The target was the regulatory protein VirG from Alphaproteobacteria, possibly a single domain of it.

Target sequence: MPDGKHPVVAIIDDDADLRRTVADLLANNGFSPLPLPDGASFLALGPRPAVDLALIDLRLRGENGLTLAIRIRETMGIPIVMLTGRGDEMDKIIGLETGADDYMMKPFNPRELIARLRAVLRRVGHPGVLPPDRSASSIHAFGRLRLDQTRRELLDQNGTEISLTNAEYRLLEYFLRHPGRIVPRTELLTELGNDLSQYMDRTIDVLILRLRRKIEAVPSKPQHLQTRRGQGYIFVTGPAT

Starting minibinder sequence: MSEEELKEEEYDEESNKSLEVLADTMEAMAKTENPSEENKKDLMKIFLMLTDDDSTKEDLKKAKKMAKKLKKKIEKEQQ

Predicted complex (target, then binder):
Amino acid sequence: MPDGKHPVVAIIDDDADLRRTVADLLANNGFSPLPLPDGASFLALGPRPAVDLALIDLRLRGENGLTLAIRIRETMGIPIVMLTGRGDEMDKIIGLETGADDYMMKPFNPRELIARLRAVLRRVGHPGVLPPDRSASSIHAFGRLRLDQTRRELLDQNGTEISLTNAEYRLLEYFLRHPGRIVPRTELLTELGNDLSQYMDRTIDVLILRLRRKIEAVPSKPQHLQTRRGQGYIFVTGPAT
Amino acid sequence: MSEEELKEEEYDEESNKSLEVLADTMEAMAKTENPSEENKKDLMKIFLMLTDDDSTKEDLKKAKKMAKKLKKKIEKEQQ
């Protein structure tokens, strides 16, 4: 950017070594880190903090990271990426329903963290994150909607963006690459990441519900993203009417 | 529509309705600063009942009722 302004990323984690490591990583990759030890430190910044994205540890000492994330999203509209550890399976399921923009399992791959932060900020249109190269565009049309894979955007017939979380985007994109094929839950889970336990394969059902709410005219009677009980899910690109 | 297709539609509608109630309950728990381990275990039980492919329509309705009761319990404990 000509003005040299980098996206500000709050790092809310009670582990001082992790905060330092992530701050150094972000600073070296075009972000302005703001390390904070707790939710109170973040809230003390005021109702309109100069923060473009919050990384929030799921388990904060003395507080619930999900409760903080919901408050920040509802009152400030700042995109959220949750940091999670092993053994947080119910909290991860709860977090998926609250609509966190993404999750990262600790310990995380530095390159993957940076890529996910850039993807989240790009989806919200942050000026400090360059759009991907548009030399080739891939558009998947279905019903009244279009998925633009280059921009990672779902658009209605008027060109208005329908917001997707990273998990929702990856799920929809995968289905559009495999139309008419029954896709088992375990395959979908692998596509979204191998960090989930065997009990977590059922989180796919929650993600399917959320995606149906965004793409189906009548989510309880889906025409595109259909259930095949006992087998998985299937995507039908054309209108079922 | 065949009788078999109608029964599957009724099951899918009940499943989607039950998952919506589960989602409301999960949201209520997410807003709890210190959720009890008992309530988390109850929520996990309900989640597993609602996502089990072998669950009957009656099982889904029972799990939905359990989710509604759990949500009320969580909200009462926060007052």

All structures and effects described here come from computational prediction, not measurement, and real binding may differ.

Round 1 tried F47E in the binder's second helix, and the predicted effect was negative. Phe47 had rested against Ile93, Arg202 and Val206 of the target, and with glutamate in its place the binder could not be positioned with confidence. A nearby arginine might seem to invite an acid, but the rest of this patch is hydrophobic, and burying a charge there was probably costly. The starting design remained the parent sequence, the one on which the next substitution was made.

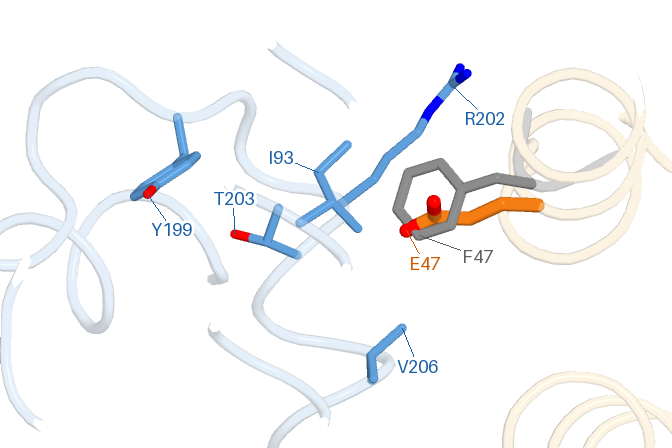
F47E beside target Ile93, Arg202 and Val206, with the old side chain in gray, the new one in orange and the target's residues in blue. In every panel, a dashed line is a polar contact in that particular model; the text counts only contacts that most of the models share.

In round 2, E27Y in the first helix had a large positive predicted effect. Glu27 had made no lasting contact with the target, whereas Tyr27 lay against target Ile70 and formed a hydrogen bond with Glu74. Tyrosine seems well matched to this mixed surface, offering a ring to the hydrophobic side chain and a hydroxyl to the acid, which a glutamate would tend to repel. E27Y became part of the parent sequence.

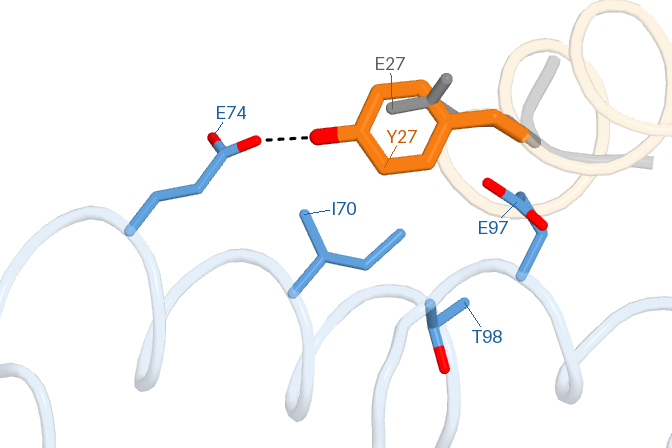
E27Y with target Ile70, Glu74, Glu97 and Thr98.

Round 3 changed the neighboring position with M26L, for a negative predicted effect. Met26 had stretched across target Ile93, Ile94, Glu97 and Val206. Leu26 kept most of these partners but no longer reached Val206, which met the binder's Phe47 instead. Leucine is shorter and less flexible than methionine, so it may have fitted less well in this particular background. The parent sequence was unchanged.

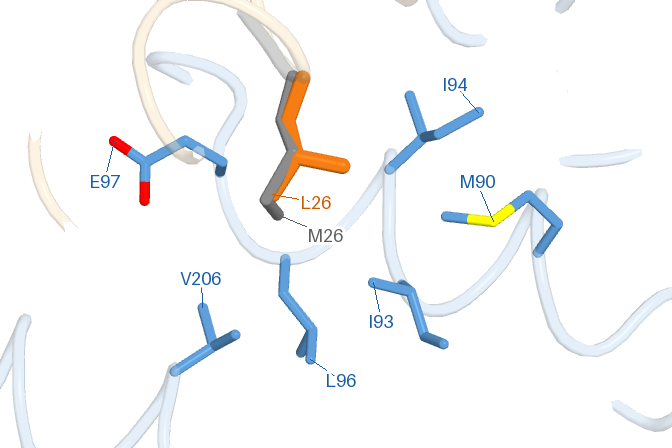
M26L among target Ile93, Ile94, Glu97 and Val206.

For E20G+L43F in round 4, the predicted effect was strongly negative. The binder's Glu20 had leaned on target Leu209 and formed a salt bridge with Arg213, and glycine hardly reached either. In the second helix, Phe43 kept the contact Leu43 had made with target Ile94 but exchanged Met90 for Ile93. Glycine both removes the charge and tends to destabilize a helix, which makes it a plausible cause, though the bulkier ring could have contributed too. Neither substitution was kept.

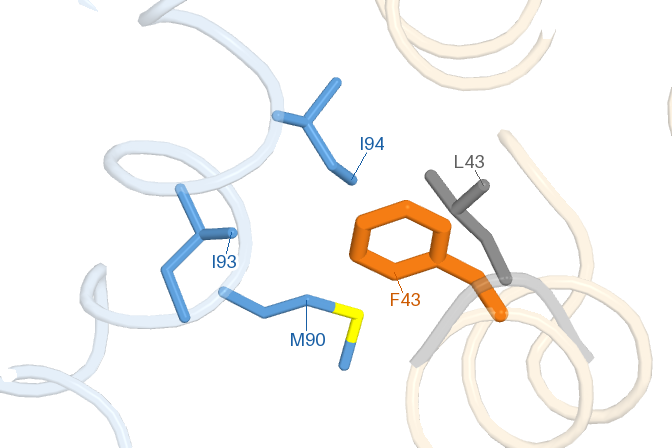
L43F next to target Met90, Ile93 and Ile94.

Round 5 introduced L48Q in the second helix, and its predicted effect was also strongly negative. Leu48 had pressed against target Arg202 and made a backbone hydrogen bond to it, while Gln48 held no consistent contact with the target. An arginine has a hydrocarbon stem beneath its charged tip, and leucine probably suited that stem better than a polar amide did. Leu48 stayed.

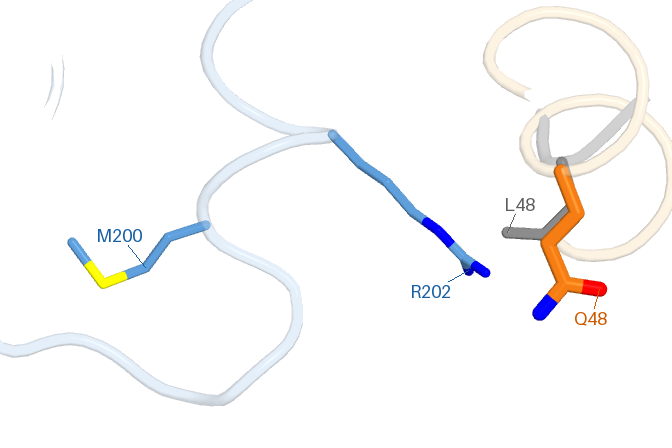
L48Q near target Met200 and Arg202.

Round 6 combined a first-helix change with a loop change, D12A+P35M, and the predicted effect was negative. Asp12 had only grazed target Thr227, and Ala12 had no regular partner. Pro35 had just brushed target Asn64, whereas Met35 settled against Asn64, Leu66 and Asp91. That added packing does not explain the decline. Losing the proline may have loosened the binder's loop, but neither substitution was tested alone, and both were dropped.

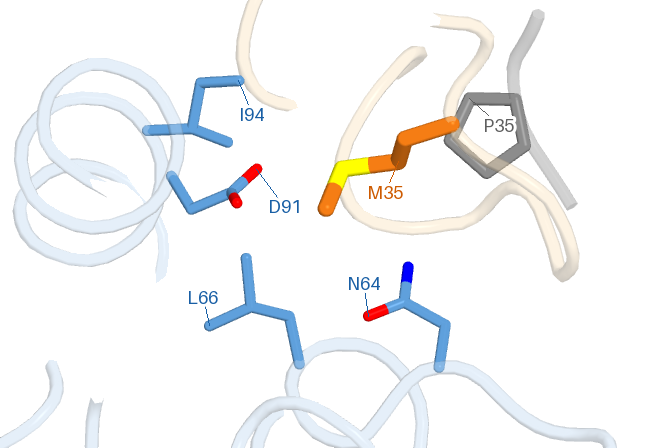
P35M with target Asn64, Leu66, Asp91 and Ile94.

N16W+K40L followed in round 7, with a negative predicted effect. In the first helix, Asn16 had touched only target Ser220, while Trp16 spread over Leu209, Arg212, Arg213, Pro219 and Ser220. In the second helix, Lys40 had formed a salt bridge with target Asp91, and Leu40 gave this up for glancing contact with Met90 and Ile94. A gain at one site may have been outweighed by a loss at the other, although this round alone could not separate them. The pair was not carried forward.

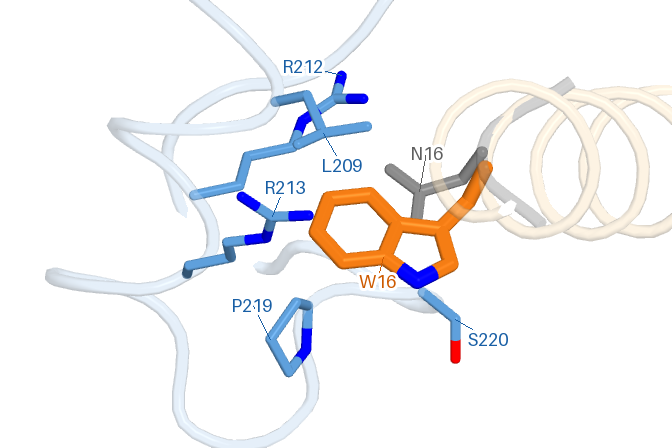
N16W against target Leu209, Arg212, Arg213, Pro219 and Ser220.

Round 8 tested N16W+M26L, and the predicted effect was positive. Trp16 again covered target Leu209, Arg212, Arg213, Pro219 and Ser220. This time Leu26 retained target Ile93, Ile94 and Val206 and let go of Glu97. Since M26L alone had set back the same parent sequence in round 3, the gain points to the tryptophan, whose broad ring suits a surface of leucine, proline and arginine side chains. Whether Leu26 helped in its presence or was merely tolerated stayed unknown. Both substitutions entered the parent sequence.

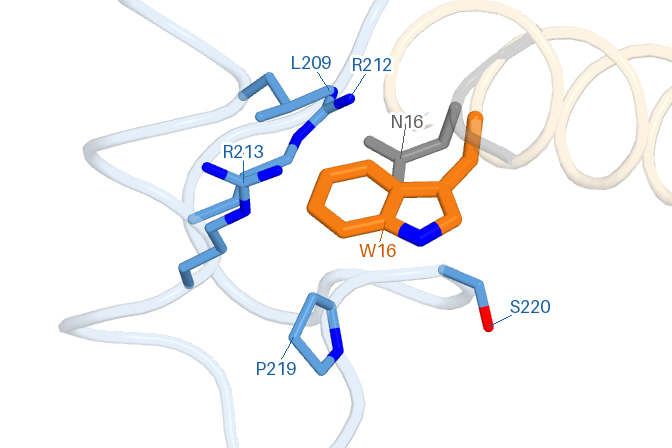
N16W surrounded by target Leu209, Arg212, Arg213, Pro219 and Ser220.

In round 9, D53H in the loop after the second helix produced a large negative predicted effect. Asp53 had formed a salt bridge with target Arg185, nestled against Arg229 and Gly230, and hydrogen bonded to the Gly230 backbone. His53 maintained none of this, and distant contacts went as well, including the one between binder Tyr27 and target Ile70. A compact acid appears to anchor this loop in a way that a larger, mostly neutral ring could not. Asp53 was retained.

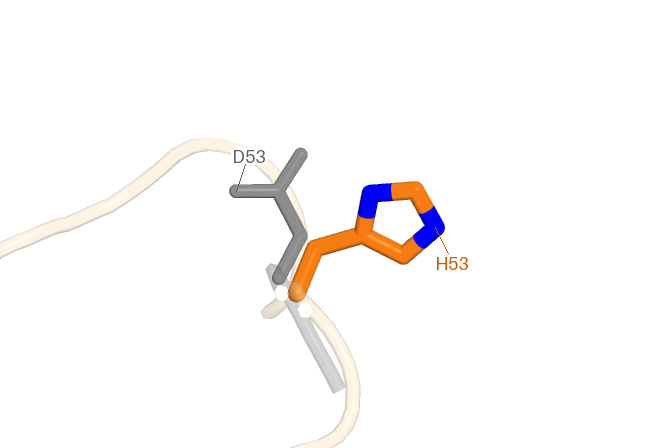
D53H, with the old binder laid onto the new pose and no target residue close enough to be drawn.

The predicted effect of E33D+K40H in round 10 was strongly negative. From the loop between the helices, Glu33 had lain against target Glu63 and Asn64 and hydrogen bonded to the Asn64 backbone, but the shorter Asp33 only skimmed that region. His40 still touched target Met90, though it lost Ile94 and replaced lysine's salt bridge to Asp91 with a hydrogen bond. Both substitutions shortened a side chain that had been reaching a polar partner, so either could have been responsible. Both were discarded.

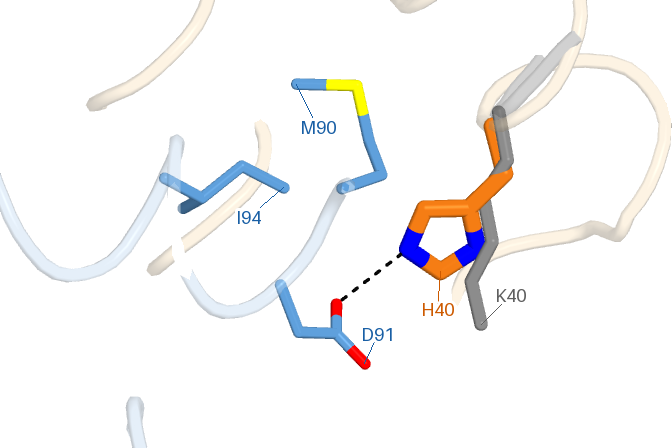
K40H beside target Met90, Asp91 and Ile94.

Round 11 made the single substitution K40M, and the predicted effect was again strongly negative. Met40 preserved lysine's packing against target Met90 and Ile94 but could not form the salt bridge with Asp91. Because methionine is close to lysine in shape, this suggests that the charge itself mattered, even with the target's positive Arg59 nearby. That reading also fits the earlier pairs containing Leu40 and His40. The parent sequence kept Lys40.

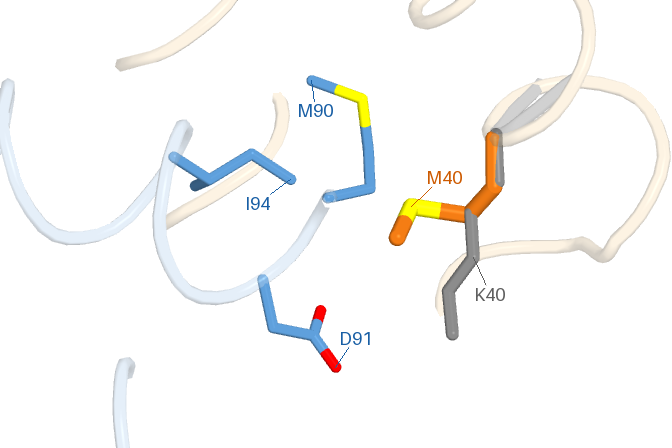
K40M with target Met90, Asp91 and Ile94.

With F47V in round 12 came a large negative predicted effect. In the parent sequence, Phe47 sat against target Ile93, Arg202 and Thr203, whereas Val47 made only marginal contact with Met90 and Arg202. Hydrophobic character alone was apparently not enough. Valine was probably too small to span the space the ring had filled, and its branched shape is also less comfortable in a helix. The substitution was set aside.

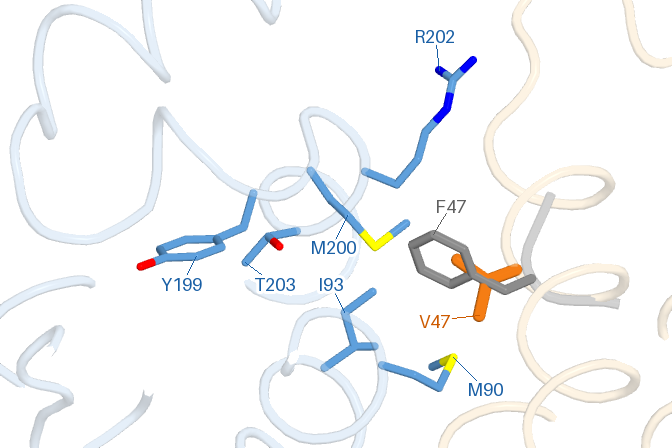
F47V among target Met90, Ile93, Arg202 and Thr203.

Round 13 tried D12N in the first helix, and the predicted effect was positive. Asp12 had no stable contact in the parent sequence, and Asn12 only brushed target Thr227. Farther away, binder Lys31 gained a contact with target Ile70, while binder Leu43 lost its contact with target Met90. These small shifts offer no clear explanation for the improvement. D12N joined the parent sequence.

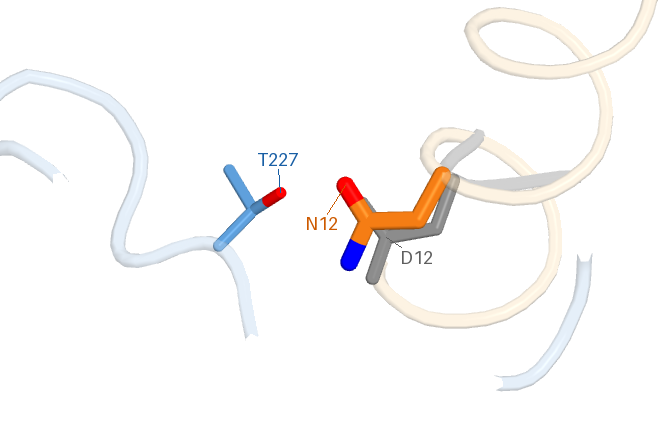
D12N near target Thr227.

L26V, in round 14, had a strongly negative predicted effect. Leu26 had bridged target Ile93 and Val206, while Val26 met Ile94 and Glu97 instead. Its binder neighbors Ala23 and Tyr27 both lost their packing against target Glu97. Valine was probably too short to reach across to Val206, a contact that had also disappeared in round 3. Leu26 remained in place.

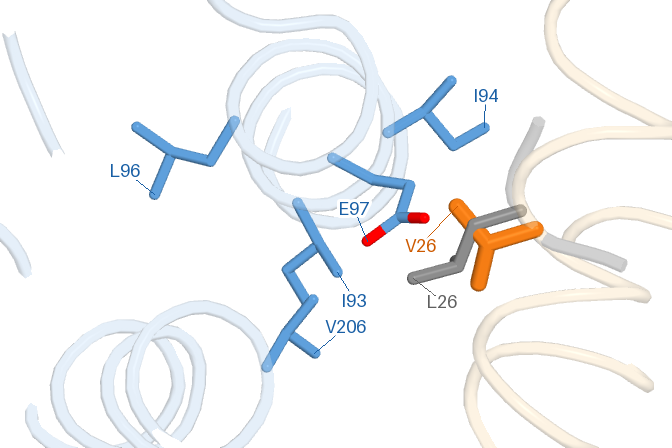
L26V with target Ile93, Ile94, Glu97 and Val206.

Round 15 brought L48N, and the predicted effect was negative by a wide margin. Leu48 had been lying against target Tyr199 and Arg202, with a backbone hydrogen bond to the arginine. Asn48 still hydrogen bonded to Arg202 but lost the packing against both residues. Together with the glutamine in round 5, this suggests that the position needed nonpolar surface, which a hydrogen bond could not replace. The parent sequence did not change.

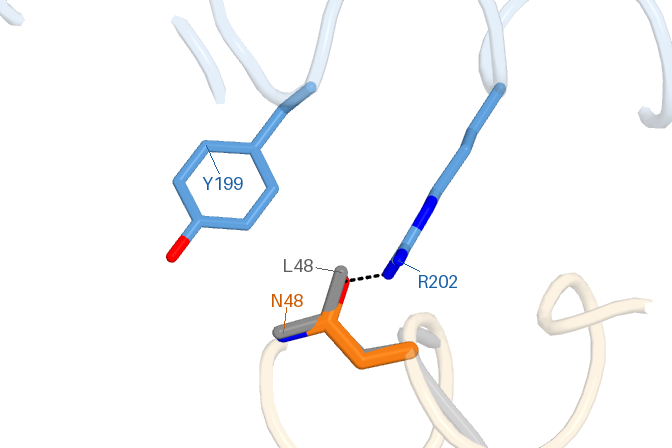
L48N beside target Tyr199 and Arg202.

In round 16, the first-helix pair A23K+K31L gave a large negative predicted effect. Lys23 kept alanine's contact with target Glu97 and also reached Arg213, while Leu31 touched target Ile70 just as Lys31 had. Elsewhere, binder Glu20 slipped off target Leu209, and binder Leu26 off target Val206. A long, positive side chain next to Arg213 may have crowded or repelled the target, but the two substitutions were not separated. Neither was adopted.

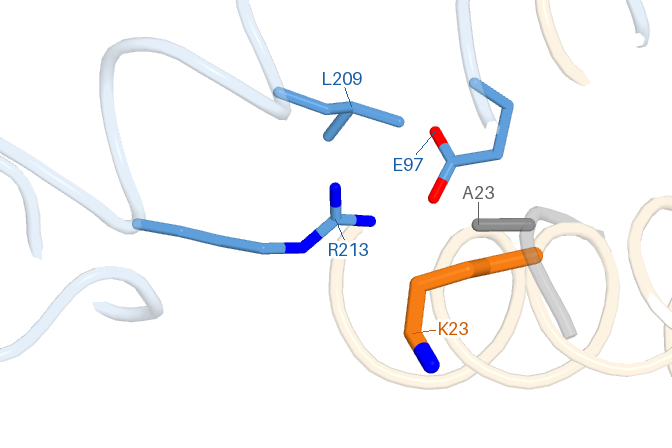
A23K with target Glu97, Leu209 and Arg213.

Round 17 tested E13Q+F47L, for which the predicted effect was strongly negative. Binder position 13 stayed at the fringe of target Ser220 and Lys221 with either side chain. Leu47 held on to target Ile93 and Arg202 but lost the ring's contact with Thr203. The smaller residue at position 47 is the likelier cause, given the earlier results with glutamate and valine, although a contribution from Gln13 cannot be excluded. Both were left out of the parent sequence.

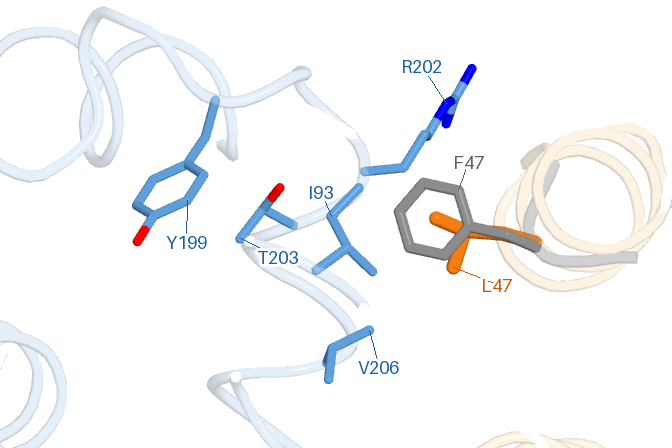
F47L next to target Ile93, Arg202 and Thr203.

For Y27H in round 18, the predicted effect was negative. Tyr27 had been resting on target Ile70, Glu97 and Thr98 while hydrogen bonding to Glu74, and His27 made only faint contact with Glu74 and Glu97. Histidine is also aromatic and can donate a hydrogen bond, but it probably lacked the length and hydrophobic surface to do both jobs here. Tyr27 was kept.

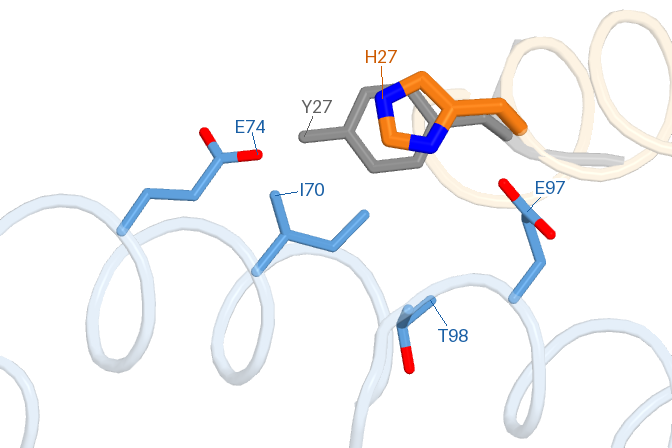
Y27H beside target Ile70, Glu74, Glu97 and Thr98.

The best design overall was therefore the parent sequence established in round 13, carrying D12N+N16W+M26L+E27Y. Relative to the start, the combined predicted effect was strongly positive, and the interface was modelled with confidence.

Final sequence: MSEEELKEEEYNEESWKSLEVLADTLYAMAKTENPSEENKKDLMKIFLMLTDDDSTKEDLKKAKKMAKKLKKKIEKEQQ

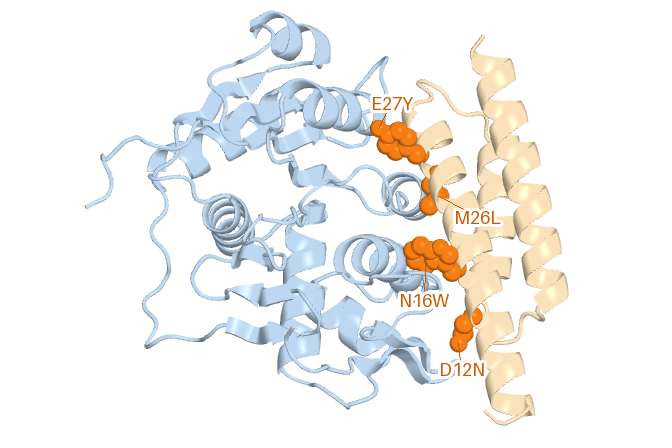
The whole final complex, with the target in pale blue, the binder in pale orange and the side chains that differ from the start as orange spheres.

Against VirG, the predictions favored a binder with large aromatic side chains at two points on its first helix. Tryptophan at position 16 covered the target surface around Leu209, Arg212 and Pro219, and tyrosine at 27 joined packing on target Ile70 to a hydrogen bond with Glu74. Between them, position 26 did best with a hydrophobic side chain that reached both Ile93 and Val206 of the target, as leucine did once Trp16 was present. On the second helix, the preferred residues were phenylalanine at 47, against target Ile93 and Arg202, and leucine at 48, against target Tyr199 and Arg202. Asparagine was favored over aspartate at 12, for reasons the contacts left unclear.

Around this packing, the predictions favored matched charges, above all binder Lys40 with target Asp91 and binder Asp53 with target Arg185. Keeping the binder's Glu20, Glu33 and small Ala23 also looked sensible, although that evidence came only from paired substitutions. The changes to avoid were smaller side chains at 27 and 47, valine at 26, polar amides at 48, and removal of the charge at 40 or 53.